Engineer: The target is a bacterial carbonic anhydrase: MSEHQCDALVVCCIDFRFQKYIRDWTDKNLTGKNYDLIGFAGSTKDLDMVLKQIEISVKLHEIKQIVLIHHEDCGAYGVESMPERHAQDLKKAKQEINTKYPEVRVYLYYLHLDGRFEQII

The starting nanobody, numbered sequentially along its chain, is: EVQLLESGGGLVQPGGSLRLSCAASGFTVDDIASSWVRQAPGKGPEWVSGIDEDTGSTYYADSVKGRFTISRDNSKNTLYLQMNSLRAEDTAVYYCAKLVRERGSPYTQYYRGQGTLVTVSS

Structure prediction before any mutation:
Amino acid sequence: MSEHQCDALVVCCIDFRFQKYIRDWTDKNLTGKNYDLIGFAGSTKDLDMVLKQIEISVKLHEIKQIVLIHHEDCGAYGVESMPERHAQDLKKAKQEINTKYPEVRVYLYYLHLDGRFEQII
Amino acid sequence: EVQLLESGGGLVQPGGSLRLSCAASGFTVDDIASSWVRQAPGKGPEWVSGIDEDTGSTYYADSVKGRFTISRDNSKNTLYLQMNSLRAEDTAVYYCAKLVRERGSPYTQYYRGQGTLVTVSS
Repeated sequence: MSEHQCDALVVCCIDFRFQKYIRDWTDKNLTGKNYDLIGFAGSTKDLDMVLKQIEISVKLHEIKQIVLIHHEDCGAYGVESMPERHAQDLKKAKQEINTKYPEVRVYLYYLHLDGRFEQII
Repeated sequence: EVQLLESGGGLVQPGGSLRLSCAASGFTVDDIASSWVRQAPGKGPEWVSGIDEDTGSTYYADSVKGRFTISRDNSKNTLYLQMNSLRAEDTAVYYCAKLVRERGSPYTQYYRGQGTLVTVSS
């Protein structure tokens, strides 16, 4: 195996309130796996910018799955931070990623203020 | 008690127009944002448009830009969605939604009405 291979990429917002929840989640759900981490304000909100970073992770580290995380009360969304808007942006991101990298599995989560991870289908 | 009541839905032909209204009552708090969300048969909810209640700035999903206009009256009790150049894919139940802050609470609350059906069919 190349020393530059890992199993997963996690994309989340920079919001300080959620980082412990995200770490606890990855400790449980990515146990024994290496992963890249992208923290970007609004997560996939600026999809073009995030896709450029995702491309680096896919091509350099040959990741097999991507976990996209949006959260409740996102400052980058401001007044647009509604559950349906976050779900819509997550699904758009998954569709664009699957178009470019059809072999990579993409999982979508909406993270609530109380730490609950809601999977978006 | 917070209540949101949508109206103005109906059957319309492609290329036609409709104006949806949402009457809001029971709010004793600062409105943060108002929006329209739709749900087509067999699909999940889709955010359509929103308005910042403080600044009046408006936002639209790409699928409706240039065709739909969100607005409100000066009282902020009624939210509108003007829908022009309607297409079959606009067929959905349309809900108004509000993001508000209860007095004395650090948390925002999200409310959504019961919806009004829009059918675009020839």

All structures and binding outcomes here are predicted, not measured.

Is the nanobody's p.Tyr107Gly variant predicted to bind more tightly than the starting design?

Analyst: No, about as tightly. In CDR3, Tyr107 only grazes target Leu113, and glycine makes no lasting contact, so the ring seems dispensable. The starting design remains the current lead.

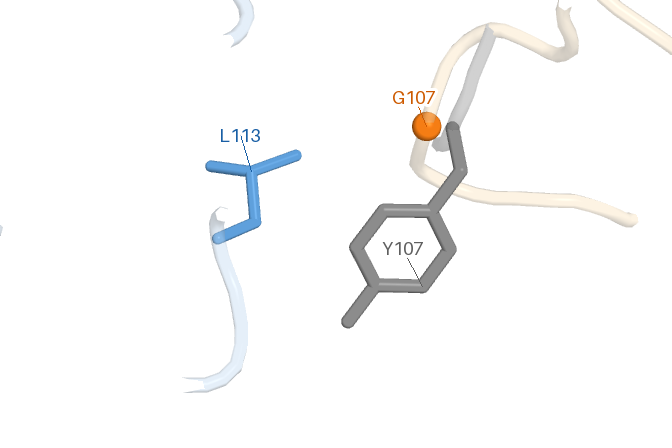
Binder p.Tyr107Gly beside target Leu113, with the old side chain gray, the new orange and target residues blue. Here and below, any dashes link polar atoms that lie close in one sampled model; the discussion ignores those that don't recur across predictions.

Engineer: Could p.Tyr59Lys + p.Tyr110His boost predicted affinity?

Analyst: No, it likely falls sharply. Binder Tyr59 in CDR2 rests against target Glu80, while Tyr110 in CDR3 covers target Met82, Pro83 and Glu84, hydrogen bonding to the last. Losing that aromatic packing may matter, but the variant has no reliable placement to examine.

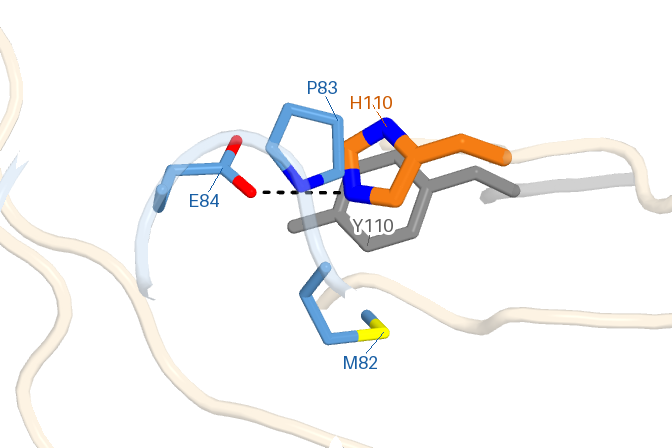
Binder p.Tyr110His with target Met82, Pro83 and Glu84.

Engineer: Is modelled binding better with p.Leu99Asp + p.Tyr107Phe?

Analyst: No, far worse, with no dependable pose. CDR3's Leu99 lies against target Met82, and burying a charge beside methionine is probably costly, though neither edit appears alone.

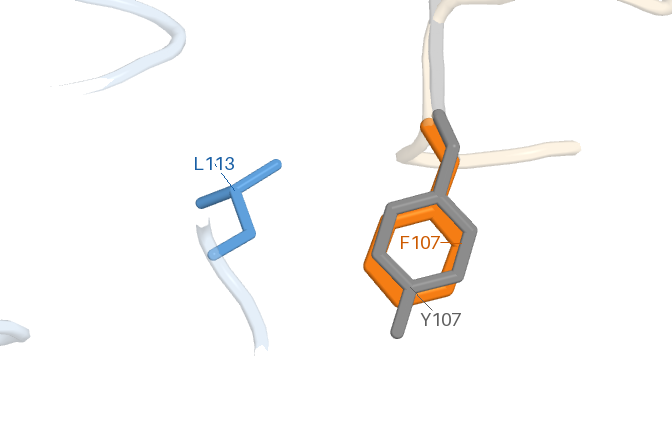
Binder p.Tyr107Phe beside target Leu113.

Engineer: Before I order p.Ile32Met + p.Ser34Met + p.Asp54Asn, does it hurt predicted binding?

Analyst: No, it helps, and this becomes the current lead. In CDR1, position 32 leaves target Val79 and position 34 stops brushing target Met82; CDR2's position 54 stays unengaged. Binder Trp47, Tyr59 and Leu99 gain packing against target Glu80, Val79 and Pro83 respectively, although binder Arg112 loses its salt bridge to target Glu84. The benefit looks indirect.

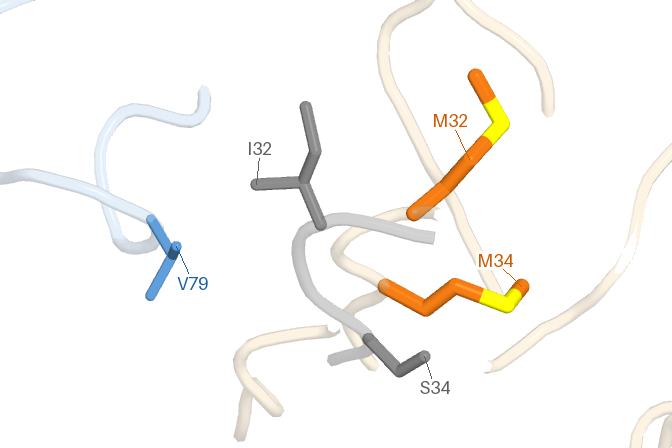
Binder p.Ile32Met + p.Ser34Met with target Val79.

Engineer: Is p.Ala33Gly + p.Tyr107Gly + p.Tyr110Asp expected to bind more tightly than the current lead?

Analyst: Yes, more tightly, and all three carry forward. The glycines give up packing against target Val79 and Asp114 respectively. Binder Asp110 still meets target Met82, but trades the hydrogen bond to target Glu84 for a close like charge. Compensation may come from elsewhere: binder Asp62 and Arg112 form salt bridges with target Lys92 and Glu84, and binder Leu99 reaches target Val79.

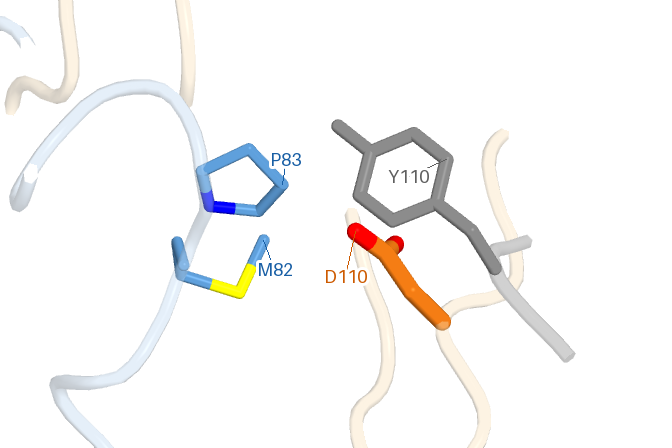
Binder p.Tyr110Asp with target Met82 and Pro83, the old binder overlaid on the new pose.

Engineer: Could p.Ala97Asp strengthen computed binding?

Analyst: No, it likely weakens it greatly. Ala97, at the base of CDR3, just reaches target Met82. The variant has no trustworthy pose, suggesting this spot cannot accommodate a larger, charged group.

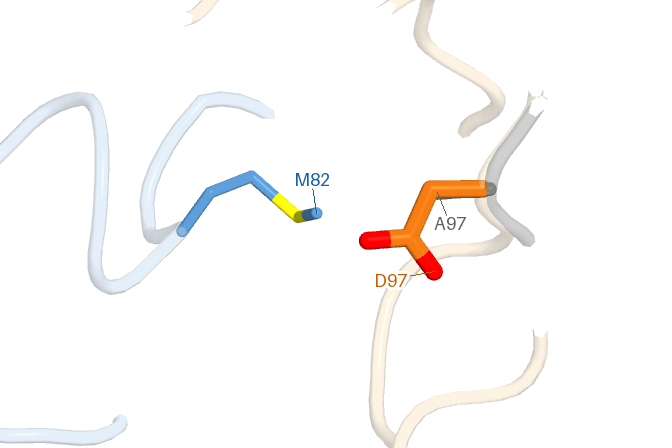
Binder p.Ala97Asp beside target Met82, overlaid on the earlier design's pose.

Engineer: Does the nanobody bind better with p.Tyr59Lys in the predictions?

Analyst: No, worse. Tyrosine lies across target Val79 and Glu80. Lysine gains a salt bridge to that glutamate but loses the valine, so broad packing appears more valuable here than charge pairing.

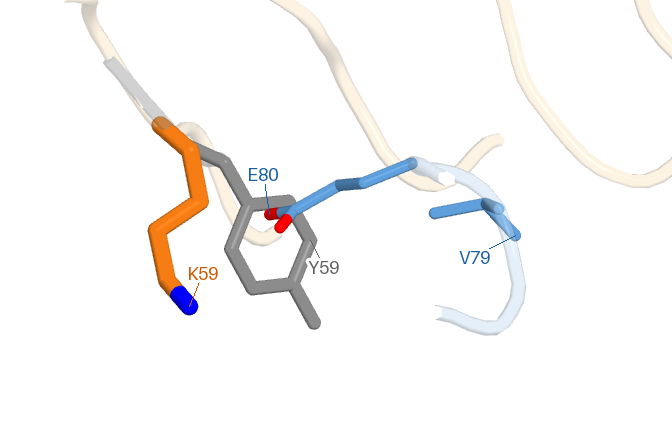
Binder p.Tyr59Lys with target Val79 and Glu80.

Engineer: Before p.Gly107Leu + p.Asp110Asn goes on the order sheet, does it hurt?

Analyst: Yes, predicted binding suffers badly. Leucine settles against target Leu113, and asparagine keeps target Met82 while removing the like charge near target Glu84. Both look helpful, so these contacts don't explain the loss. Binder Arg101 now approaches target Arg17, and that repulsion may contribute.

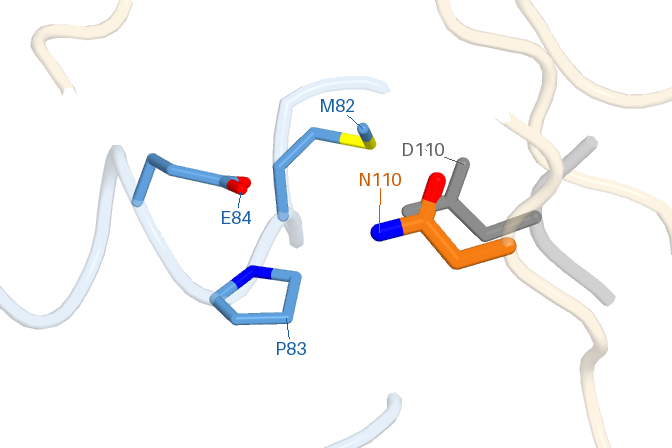
Binder p.Asp110Asn with target Met82, Pro83 and Glu84.

Engineer: Is the p.Glu53Leu design predicted to bind more tightly?

Analyst: Yes, more tightly, making it the current lead. Neither side chain at this CDR2 position holds a target contact, so the cause is unclear. Removing negative charge near an acidic target patch might help.

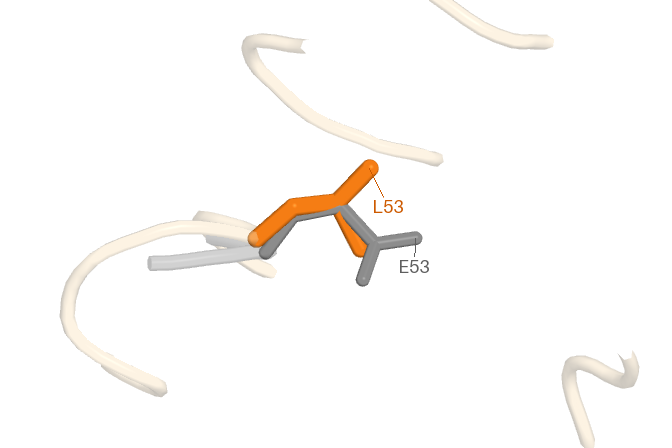
Binder p.Glu53Leu, with no target residue close enough to draw.

Engineer: Could p.Ala97Ile + p.Leu99Ile + p.Arg101His raise modelled affinity?

Analyst: No, it likely drops steeply. Both CDR3 isoleucines contact target Met82, but binder position 99 loses target Val79. Histidine escapes the repulsion from target Arg17 yet forfeits arginine's salt bridge to target Asp73. Those losses may outweigh the added packing.

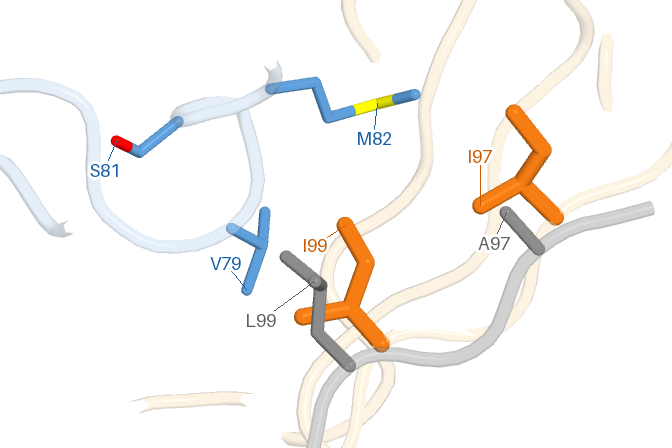
Binder p.Ala97Ile + p.Leu99Ile with target Val79, Ser81 and Met82.

Engineer: Is computed binding better with p.Ser105Arg + p.Thr108Asn?

Analyst: Yes, better, and both CDR3 edits join the current lead. Position 105 still has no stable contact, and 108 still skims target Asp73. Binder Ser35 regains packing against target Met82, and extra positive charge may suit the acidic surface, but neither edit can be credited alone.

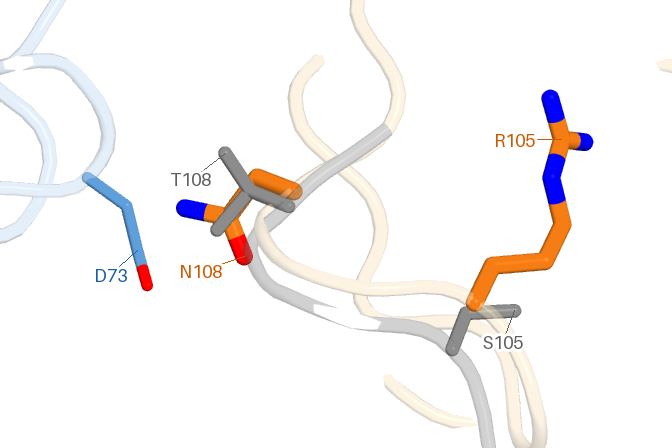
Binder p.Ser105Arg + p.Thr108Asn with target Asp73.

Engineer: Before I order p.Leu99Arg + p.Asp110Tyr, is it expected to hurt binding?

Analyst: Yes, severely. Arginine gives up leucine's packing against target Val79, while gaining a salt bridge to target Asp73, a hydrogen bond to target Ser81's backbone and contact with target Met82. Tyrosine replaces aspartate's glancing contacts with its original packing and hydrogen bond to target Glu84. Despite these gains, burying arginine's charge may cost too much.

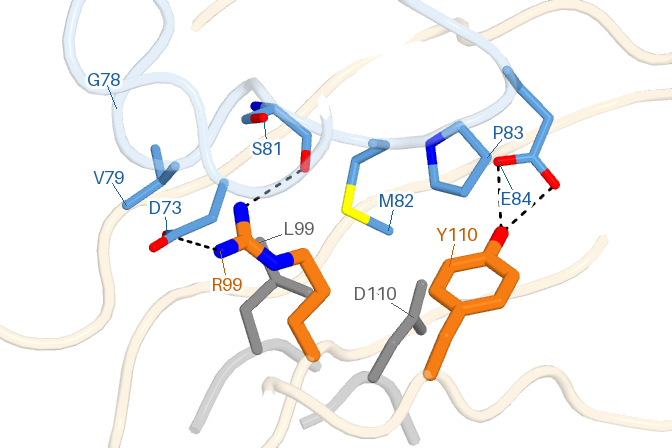
Binder p.Leu99Arg + p.Asp110Tyr with target Asp73, Val79, Ser81, Met82, Glu84 and neighbours.

Engineer: Is p.Ile51Val + p.Ala97Glu + p.Leu99Ile predicted to bind more tightly than the current lead?

Analyst: No, far less tightly, and no convincing pose emerges. Beforehand, binder Ile51 brushes target Val79, binder Leu99 presses against it, and binder Ala97 borders target Met82. Glutamate is a plausible culprit, given aspartate's result at the same position.

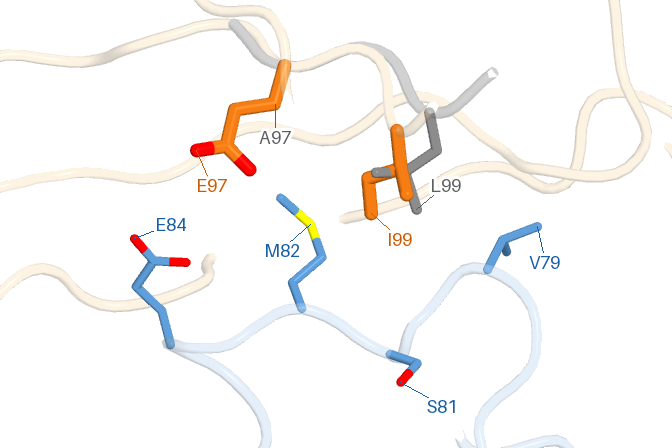
Binder p.Ala97Glu + p.Leu99Ile overlaid on the earlier pose, with target Val79, Ser81, Met82 and Glu84.

Engineer: Could p.Ile51Arg + p.Tyr59Lys + p.Gly107Phe boost predicted binding?

Analyst: No, it likely reduces it. The pose shifts, with arginine making backbone hydrogen bonds to target Glu80 and Arg85, and phenylalanine meeting target Leu113. However, lysine sits near the like charge of target Arg85, and binder positions 52 and 59 both lose target Val79, which may explain the decline.

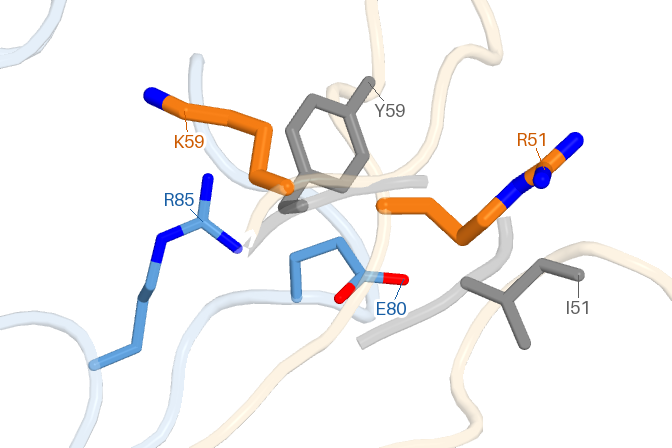
Binder p.Ile51Arg + p.Tyr59Lys with target Glu80 and Arg85, the old binder overlaid on the new pose.

Engineer: Is modelled binding better with p.Tyr59Met + p.Arg101Glu + p.Gly107Asn?

Analyst: No, much worse. Methionine loses tyrosine's hold on target Val79 and Glu80, and glutamate abolishes the salt bridge to target Asp73. Asparagine's packing against target Leu113 apparently cannot compensate.

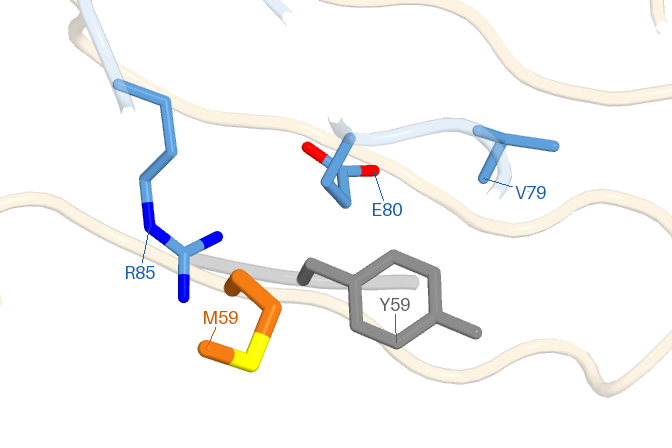
Binder p.Tyr59Met with target Val79, Glu80 and Arg85.

Engineer: Before I put p.Ser35Leu + p.Asp52Glu on the order sheet, does it hurt?

Analyst: Yes, predicted binding suffers greatly. These CDR1 and CDR2 positions keep their respective partners, target Met82 and Val79, so their contacts explain little. The larger side chains may crowd the interface, and binder Asp110 again comes close to negatively charged target Glu84.

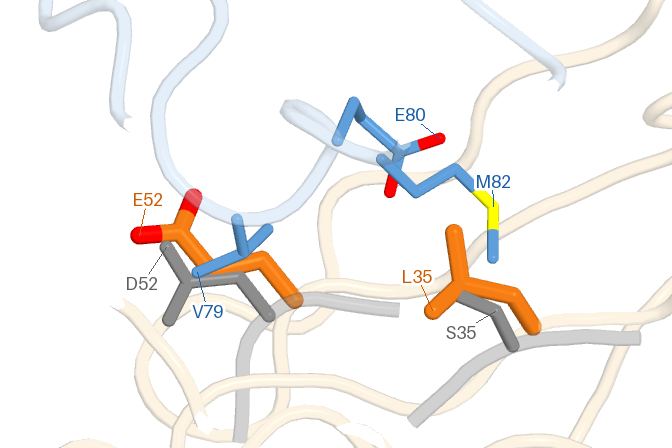
Binder p.Ser35Leu + p.Asp52Glu with target Val79, Glu80 and Met82.

Engineer: Which design comes out best overall?

Analyst: The one carrying p.Ile32Met + p.Ala33Gly + p.Ser34Met + p.Glu53Leu + p.Asp54Asn + p.Ser105Arg + p.Tyr107Gly + p.Thr108Asn + p.Tyr110Asp. It is predicted to bind far better than the start, with a confidently modelled interface: EVQLLESGGGLVQPGGSLRLSCAASGFTVDDMGMSWVRQAPGKGPEWVSGIDLNTGSTYYADSVKGRFTISRDNSKNTLYLQMNSLRAEDTAVYYCAKLVRERGRPGNQDYRGQGTLVTVSS

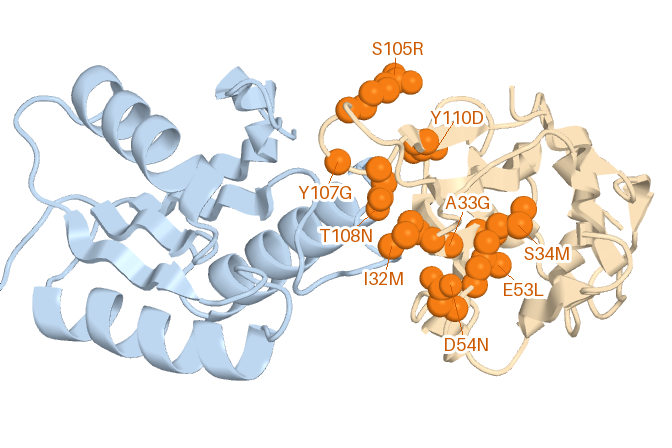
The final complex, with the target pale blue, the binder pale orange and side chains that differ from the start as orange spheres.

Engineer: What does this target want from a binder?

Analyst: The predictions favor close packing around two hydrophobic loop residues. Target Val79 takes the binder's aromatic Tyr59, aliphatic Leu99 and short Asp52, while target Met82 suits small neighbours, binder Ser35 and Ala97. The binder's framework Val37, Pro45 and Trp47 supply nonpolar surface against the target helix at Glu84, with the tryptophan also meeting target Arg85 and making a backbone hydrogen bond to target Gln88. Binder Asp62, Arg101 and Arg112 provide opposite charges for target Lys92, Asp73 and Glu84.

On the binder, the predictions disfavor an acid at 97 and lysine at 59. Replacing Leu99, Arg101 or Asp110, or enlarging 35 and 52, also fares poorly, though only combined edits show this. Extra contacts alone are a poor guide: the favored designs preserve the core and change the residues around it.